# Interface substitutions in a minibinder against a glutamine amidotransferase domain-containing protein

The target is a glutamine amidotransferase domain-containing protein from Agaricomycetes.

Target sequence: MSVSLALLICGSLTGKLYAEHGDYSAVFTRFFQSSLPNGSDAHFTLDPYDVQKLQYPSDDQVGTYDAIVLTGSAASAYENVEWVNKLIAYIRHIAESKPHVKLIGICFGHQIIGRALGGECVPNGGRWEVGPIPLDLTDLGKQVFGIKSLNIQEMHRDHVPAVPPTFYLLGSTPLSMNQGMATLKDIHIFTVQGHPEFTQPIVDGLVEQRASSGVIDAEAAADAKRRQFWQNDGVPVVGKAIWGILGVPA

Starting binder sequence: MIKKLKKYFDSKEKQKKILATFPEEQRSQVELLFKHYDAANPKDKKRLLKNFFFFAKHNPLFLKLIQ

This is the structural model for those sequences.
């Protein structure tokens, strides 16, 4: 079985993290590879498109992908800038005009899909969620993930406060009600606010970088460090669920 | 309107009335919202009510209940 994916790259790791872990194409390739079910004969392609440089599949080419995957970004999904506005318009076009192409949104990608399809993305009152955090799951979330609770790496201060029309909530935290959402009937659109592709070393490095620059305050950084070795279900649960959505059985 | 919704959210009995206005596939997420509302501080309660109304504003049974 072959799965063809378009990766819409919305950001990048920087400095030492980029040197150690590569770009988001490398990060997502490792995530998808490591989350493939054991003993699966499935293989995939992941074609990168840098949407900050306005690079996209052609309209004919995009129809050949099984799914489009949107990465995280340090940018805010509510900003009125050209590449963000084009991305929102593009996602709306795909959702409306390419009914066979699935949409998968990660962090910023979750927020872009929310904005494109009738929701909002707004700051969460300056509050950060950083590091591994347990989610309370809805009945749909328990079904999709195949577990009762989910621990996922977090790195966000913006959120989609209410699911858009046709979406159903997957899970929540006390600080951010919408930690993921999906459309029903053969899940066509799937998003999470967290980062299933981030390993503990990536999150630790991001916390250090953002604390040093003052983006994350000292209290948030210390709290994330206290939890740094908590359970991380990104690859074994979220990645597995994404493969199931893409038609690759456990 | 938010004031009226707050009265419903502040009562467990009235929360059940809100819940009954939703189809079964949405009830789990509404129950989760009640859990977060009940635990939230006053500023966050106000924000959760506004977000809930945005989510629920197209549900005619819900609108009739809080009208």
């Amino acid at each position: 079985m072959s799965v063809s994916l378009a990766l819409l790259i919305c950001g990048s790791l920087t400095g030492k993290l980029y040197a150690e872990h590569g770009d988001y194409s490398a990060v997502f390739t490792r995530f998808f590879q490591s989350s493939l079910p054991n003993g699966s004969d499935a293989h995939f392609t992941l074609d990168p498109y840098d949407v900050q440089k306005l690079q996209y599949p052609s309209d004919d080419q995009v129809g050949t992908y099984d799914a489009i995957v949107l990465t995280g970004s340090a940018a805010s999904a509510y900003e009125n800038v050209e590449w963000v506005n084009k991305l929102i318009a593009y996602i709306r076009h795909i959702a409306e005009s390419k009914p066979h192409v699935k949409l998968i949104g990660i962090c910023f990608g979750h927020q872009i899909i929310g904005r494109a399809l009738g929701g909002e993305c707004v700051p969460n009152g300056g509050r950060w969620e950083v590091g591994p955090i347990p989610l309370d799951l809805t009945d749909l979330g328990k079904q999709v993930f195949g577990i009762k609770s989910l621990n996922i790496q977090e790195m966000h201060r913006d959120h989609v406060p209410a699911v858009p029309p046709t979406f159903y909530l997957l899970g929540s935290t006390p600080l951010s009600m919408n930690q993921g959402m999906a459309t029903l009937k053969d899940i066509h659109i799937f998003t999470v606010q967290g980062h299933p592709e981030f390993t503990q070393p990536i999150v630790d490095g991001l916390v250090e970088q953002r604390a040093s620059s003052g983006v994350i305050d000292a209290e948030a950084a210390a709290d994330a460090k206290r939890r740094q070795f908590w359970q991380n279900d990104g690859v074994p649960v979220v990645g597995k669920a994404i493969w199931g959505i893409l038609g690759v059985p456990a | 309107m938010i004031k009226k919704l707050k009265k419903y959210f502040d009562s467990k009995e009235k929360q059940k009335k809100i819940l009954a206005t939703f189809p079964e596939e949405q009830r789990s997420q509404v129950e989760l919202l009640f859990k977060h509302y009940d635990a939230a501080n006053p500023k966050d309660k106000k924000r959760l009510l506004k977000n809930f109304f945005f989510f629920a504003k197209h549900n005619p049974l819900f609108l009739k209940l809080i009208q």

All structures and binding outcomes described here are computed predictions, and none has been measured.

## Binder helix 3 and the target's strands and neighboring loops

With L to Q at binder position 32, predicted association deteriorates sharply relative to the starting design, which is the reference until a mutant improves on it. L32, in helix 3, rests against target D136, S172 and M177, whereas the mutant cannot be placed reliably on the target. A polar amide is probably a poor replacement for leucine's nonpolar tip.

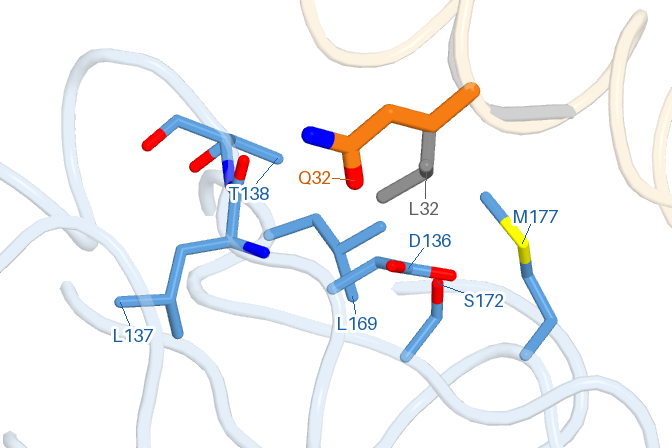
L to Q at position 32, overlaid on the reference pose near target D136, S172 and M177, with the old side chain gray, the new one orange and target residues blue. Only one of the repeated predictions is pictured each time, with dashes for its possible hydrogen bonds; the text counts only contacts that most of the models share.

Carrying V in place of L at position 32, the binder is predicted to bind far worse than the reference. No dependable binding mode emerges, although the side chain remains hydrophobic. Valine may be too short to reach leucine's partners, and its branching near the backbone also suits a helix less well.

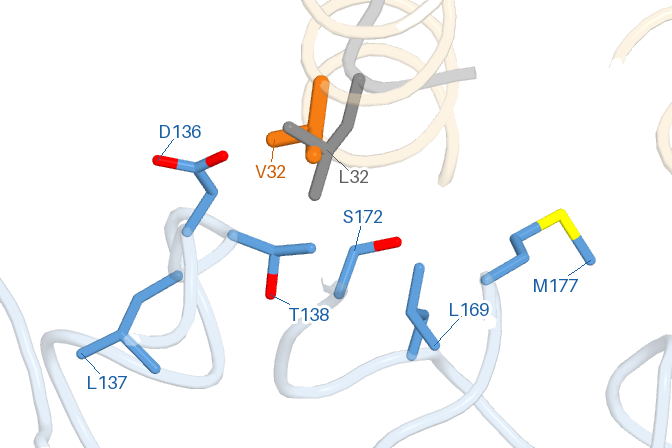
L to V at position 32, with target D136, S172 and M177.

Substitute S to D at position 28, a turn earlier, and the binder ends up much weaker in the prediction. S28 lies against target T138 and D139 and hydrogen bonds to the D139 backbone. The mutant's placement is uncertain, but a carboxylate here would plausibly be repelled by that target aspartate.

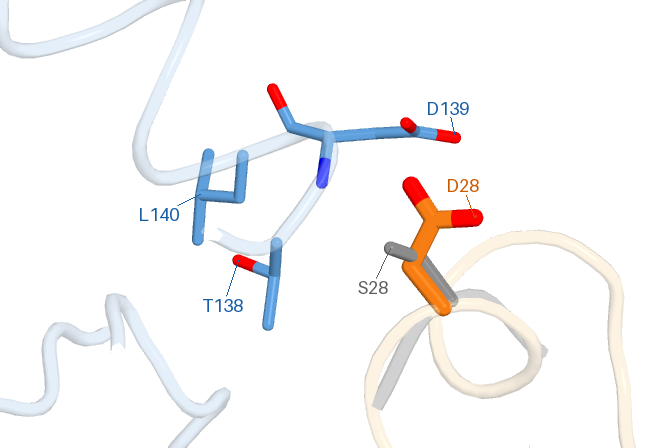
S to D at position 28, overlaid on the reference pose beside target T138, D139 and L140.

With S to K at position 28, modelled association falls steeply. Lysine could in principle pair with target D139, yet no credible complex results. Since both charges fare badly, the site probably depends on serine's small size and its hydrogen bond to the target backbone.

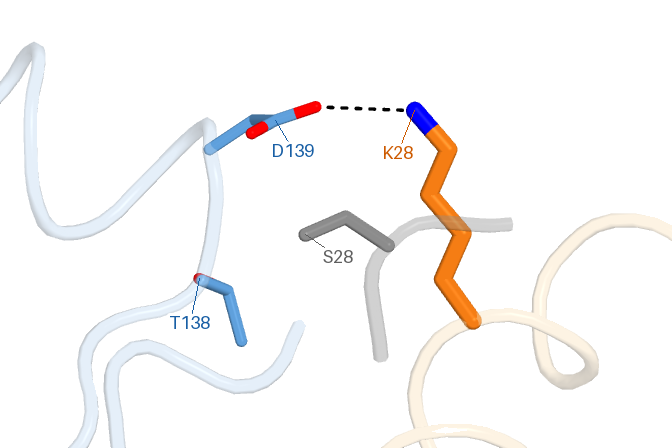
S to K at position 28, with target T138 and D139.

Carrying L to R at position 32, the binder is expected to bind much worse than the reference. Leucine's contacts with target D136, S172 and M177 give way to an ill-defined complex, despite the chance of a salt bridge to D136. Together, the three substitutions suggest that this position needs both leucine's shape and its nonpolar character.

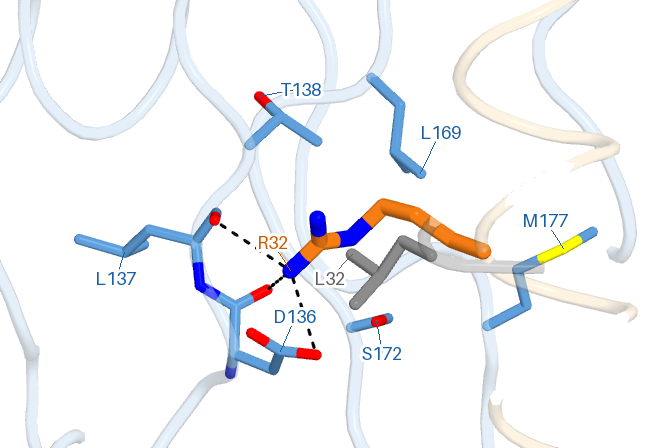
L to R at position 32, with target D136, S172 and M177.

Substituting K to R at position 35 leaves a weaker predicted binder. K35 forms a salt bridge with D136 on a target strand, while R35 only grazes that residue. The charge is conserved, but the broader guanidinium group apparently does not reproduce the geometry of the pair.

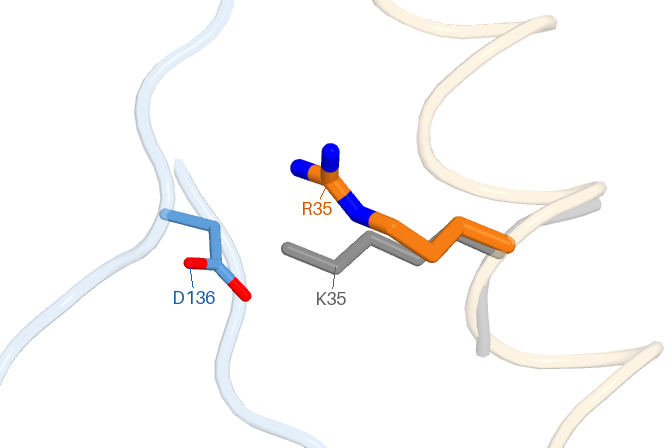
K to R at position 35, with target D136.

With Q to E at position 29, computed association worsens greatly. Q29 contacts target loop residue L169 and hydrogen bonds to its backbone, whereas the mutant has no well-defined position on the target. Glutamate has nearly the same shape, so the loss of the amide's hydrogen bond donor, or the cost of burying a charge, may be responsible.

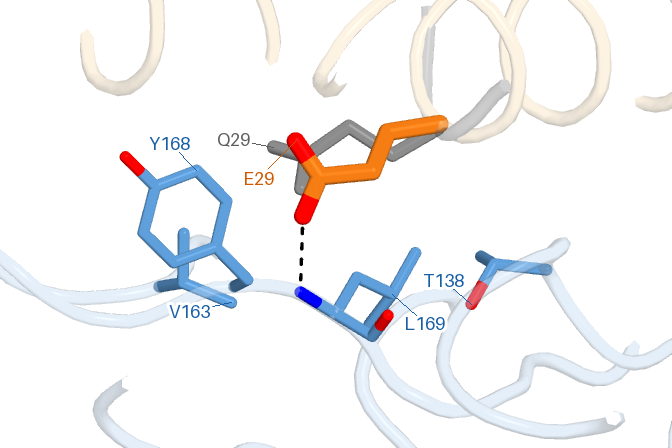
Q to E at position 29, with target T138, V163, Y168 and L169.

## The surface around target P161 and P174

Carrying N to R at position 51, in helix 4, the binder is predicted to bind far worse than the reference. N51 sits against target P161. R51 instead hydrogen bonds to target N124 and the backbone of target L175, and comes close to target R127. Repulsion between the two arginines and loss of the proline contact probably outweigh the new bonds.

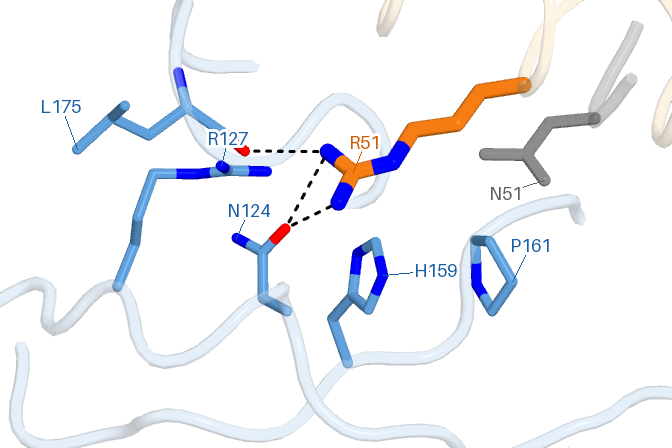
N to R at position 51, with target N124, R127, P161 and L175.

Substitute N to E at position 51 and the result is a stronger predicted binder, which becomes the reference. E51 keeps the contact with target P161, and binder L48 now meets target M177. The added packing may account for the gain, and a negative charge may also suit a lysine-rich helix that lies near target R127.

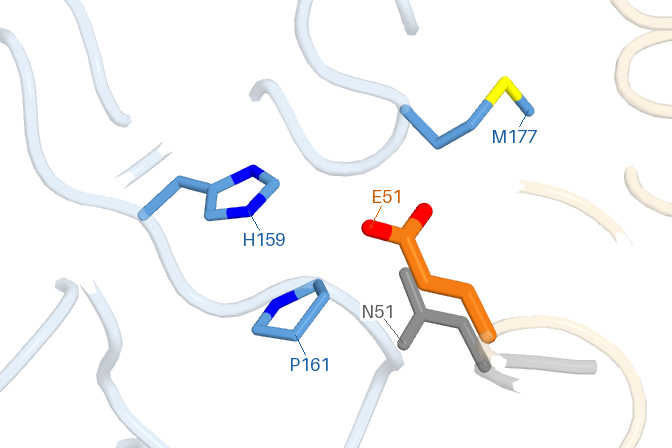
N to E at position 51, with target H159, P161 and M177.

With H to Y at position 36, in helix 3, predicted association seems to hold, and the reference keeps histidine. H36 hydrogen bonds to target S172 and touches target T173, P174 and M177. Y36 retains these neighbors and hydrogen bonds to target D136 and the S172 backbone. However, binder Q29 loses its hydrogen bond to target L169 and binder L48 leaves M177, so gains and losses may cancel.

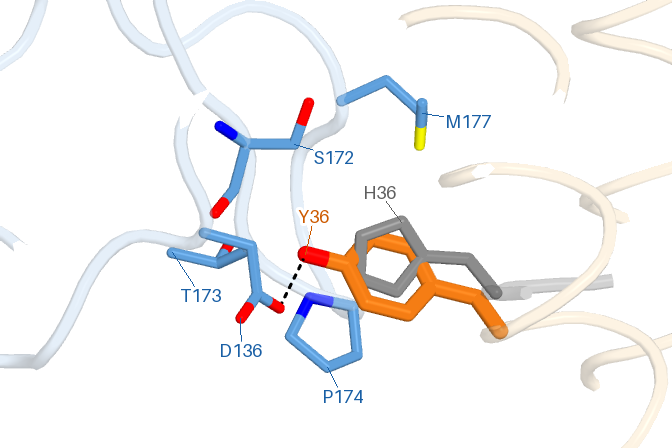
H to Y at position 36, with target D136, S172, T173, P174 and M177.

Carrying F to K at position 55, in helix 4, the binder is modelled as binding far worse than the reference. F55 makes a hydrophobic contact with target V163, whereas K55 lies against target A162 and hydrogen bonds to the backbone of target P161. Binder K35 and H36 gain packing against target D136, but binder L48 and E51 lose theirs against target M177 and P161, respectively. The new interactions appear unable to replace the nonpolar contacts.

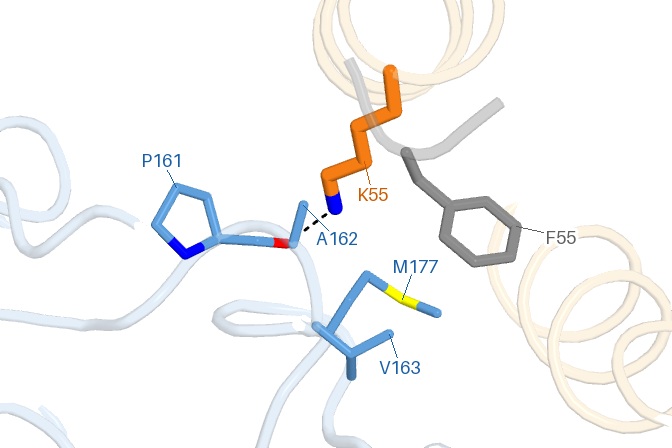
F to K at position 55, with target P161, A162, V163 and M177.

Substituting E to D at position 51 gives a binder expected to be weaker than the reference. E51 packs against target P161, but D51 only brushes it and target H159 and A162. Negative charge alone therefore seems insufficient, and glutamate's extra methylene probably supplies useful reach.

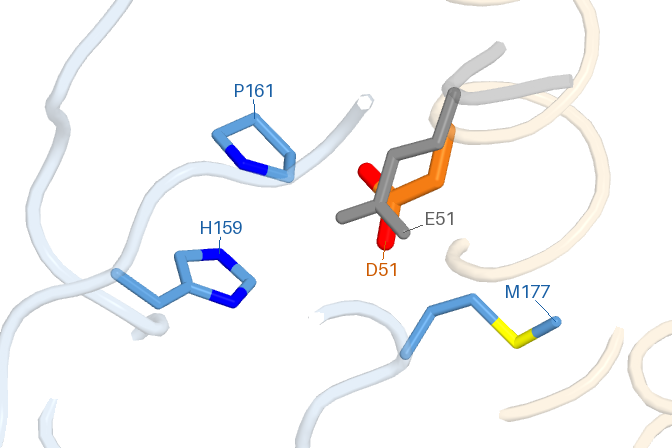
E to D at position 51, with target H159, P161 and M177.

## Charged residues facing target R127 and D136

With R to Q at position 47, in helix 4, predicted association deteriorates. R47 lies against target R127 despite their like charges. Q47 removes that apparent conflict but makes no lasting target contact, and binder L48 loses its packing against target M177. Arginine's contact may be worth more than the repulsion costs.

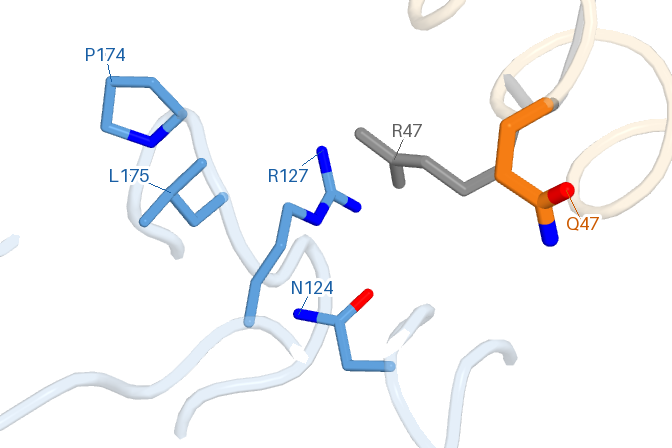
R to Q at position 47, with target N124, R127, P174 and L175.

Carrying K to R at position 35, now alongside E51, the binder is predicted to bind much like the reference, which retains lysine. The salt bridge to target D136 again disappears, and R35 finds no stable partner. The same substitution is unfavorable in the starting design, so the bridge may matter less once E51 is present.

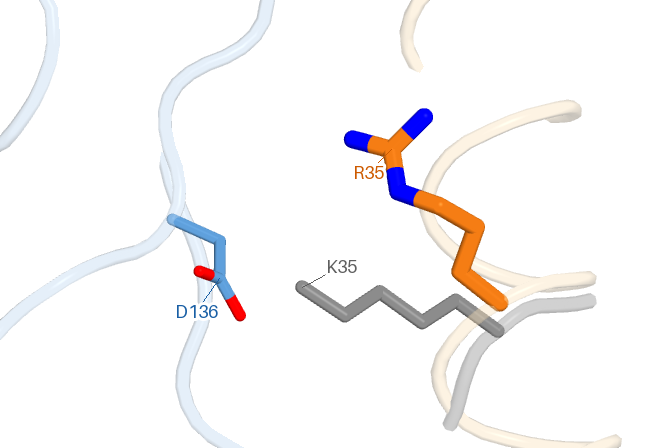
K to R at position 35 in the binder containing E51, with target D136.

## Packing near target M177 and P161, and the binder's periphery

Substitute L to Y at position 33, in helix 3, and the binder ends up stronger in the prediction, making this mutant the reference. Both side chains rest on target M177, so the contacts alone do not explain the gain. One possibility is that an aromatic ring offers the methionine a more favorable surface.

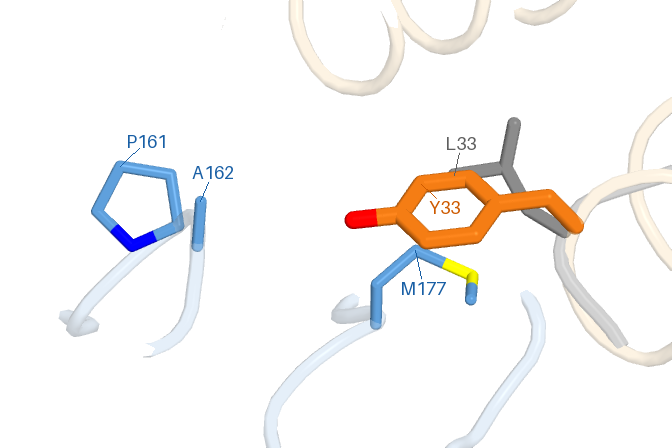
L to Y at position 33, with target P161, A162 and M177.

With F to L at position 54, in helix 4, computed association improves, and the substitution is carried forward. F54 leans on target E120, whereas L54 lies against target P161, and binder H58 gains a contact with target P165. The smaller hydrophobic side chain may let the helix settle more closely against this loop.

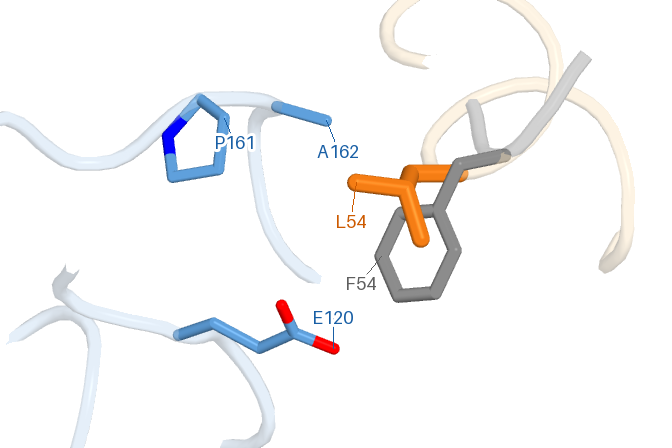
F to L at position 54, with target E120, P161 and A162.

Carrying K to P at position 12, in helix 2, the binder is expected to bind about as well as the reference, and the substitution is not kept. Neither residue makes a persistent contact with the target. Proline often disrupts helices, but any local effect here seems not to reach the interface.

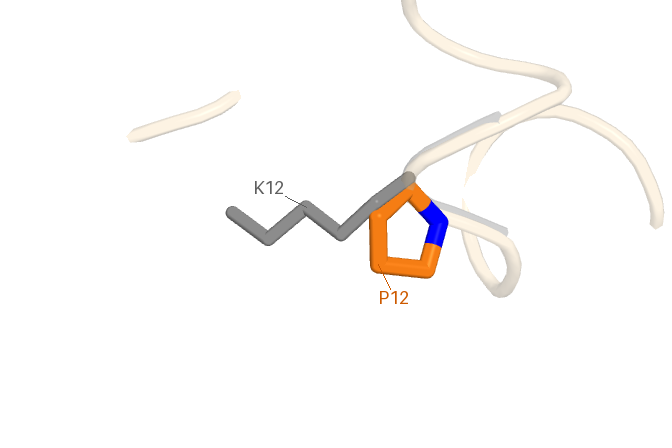
K to P at position 12, with no target residue near enough to be drawn.

## The interface as a whole

The best design combines N to E at position 51, L to Y at position 33 and F to L at position 54. It is predicted to bind far better than the starting design, and its interface is modelled with confidence.

Final binder sequence: MIKKLKKYFDSKEKQKKILATFPEEQRSQVELYFKHYDAANPKDKKRLLKEFFLFAKHNPLFLKLIQ

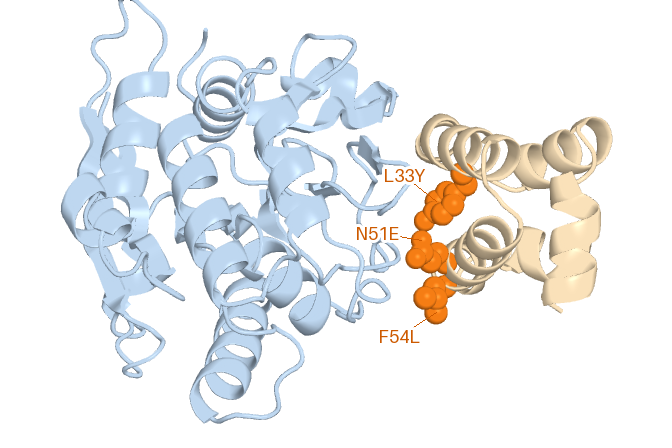
The final complex, with the target pale blue, the binder pale orange and the side chains that differ from the start shown as orange spheres.

In binder helix 3, the predictions favor a small hydrogen bonding serine at position 28 beside target D139, a neutral glutamine at 29 for the backbone of target L169, and leucine at 32 against target D136 and T138. Every replacement tried at these positions carries a large predicted penalty. Tyrosine is preferred to leucine at 33, against target M177. Lysine at 35 preserves the salt bridge to target D136, while position 36 accepts either histidine or tyrosine.

In binder helix 4, the predictions favor sustained packing against the target's loops: arginine at 47 beside target R127, glutamate at 51 and leucine at 54 on target P161, and phenylalanine at 55 on target V163. They argue against a charge at 28, an acid at 29, a shorter, polar or charged residue at 32, glutamine at 47, arginine or aspartate at 51, and lysine at 55. On this surface, an added hydrogen bond or a relieved charge conflict does not improve predicted binding when existing packing is lost in exchange.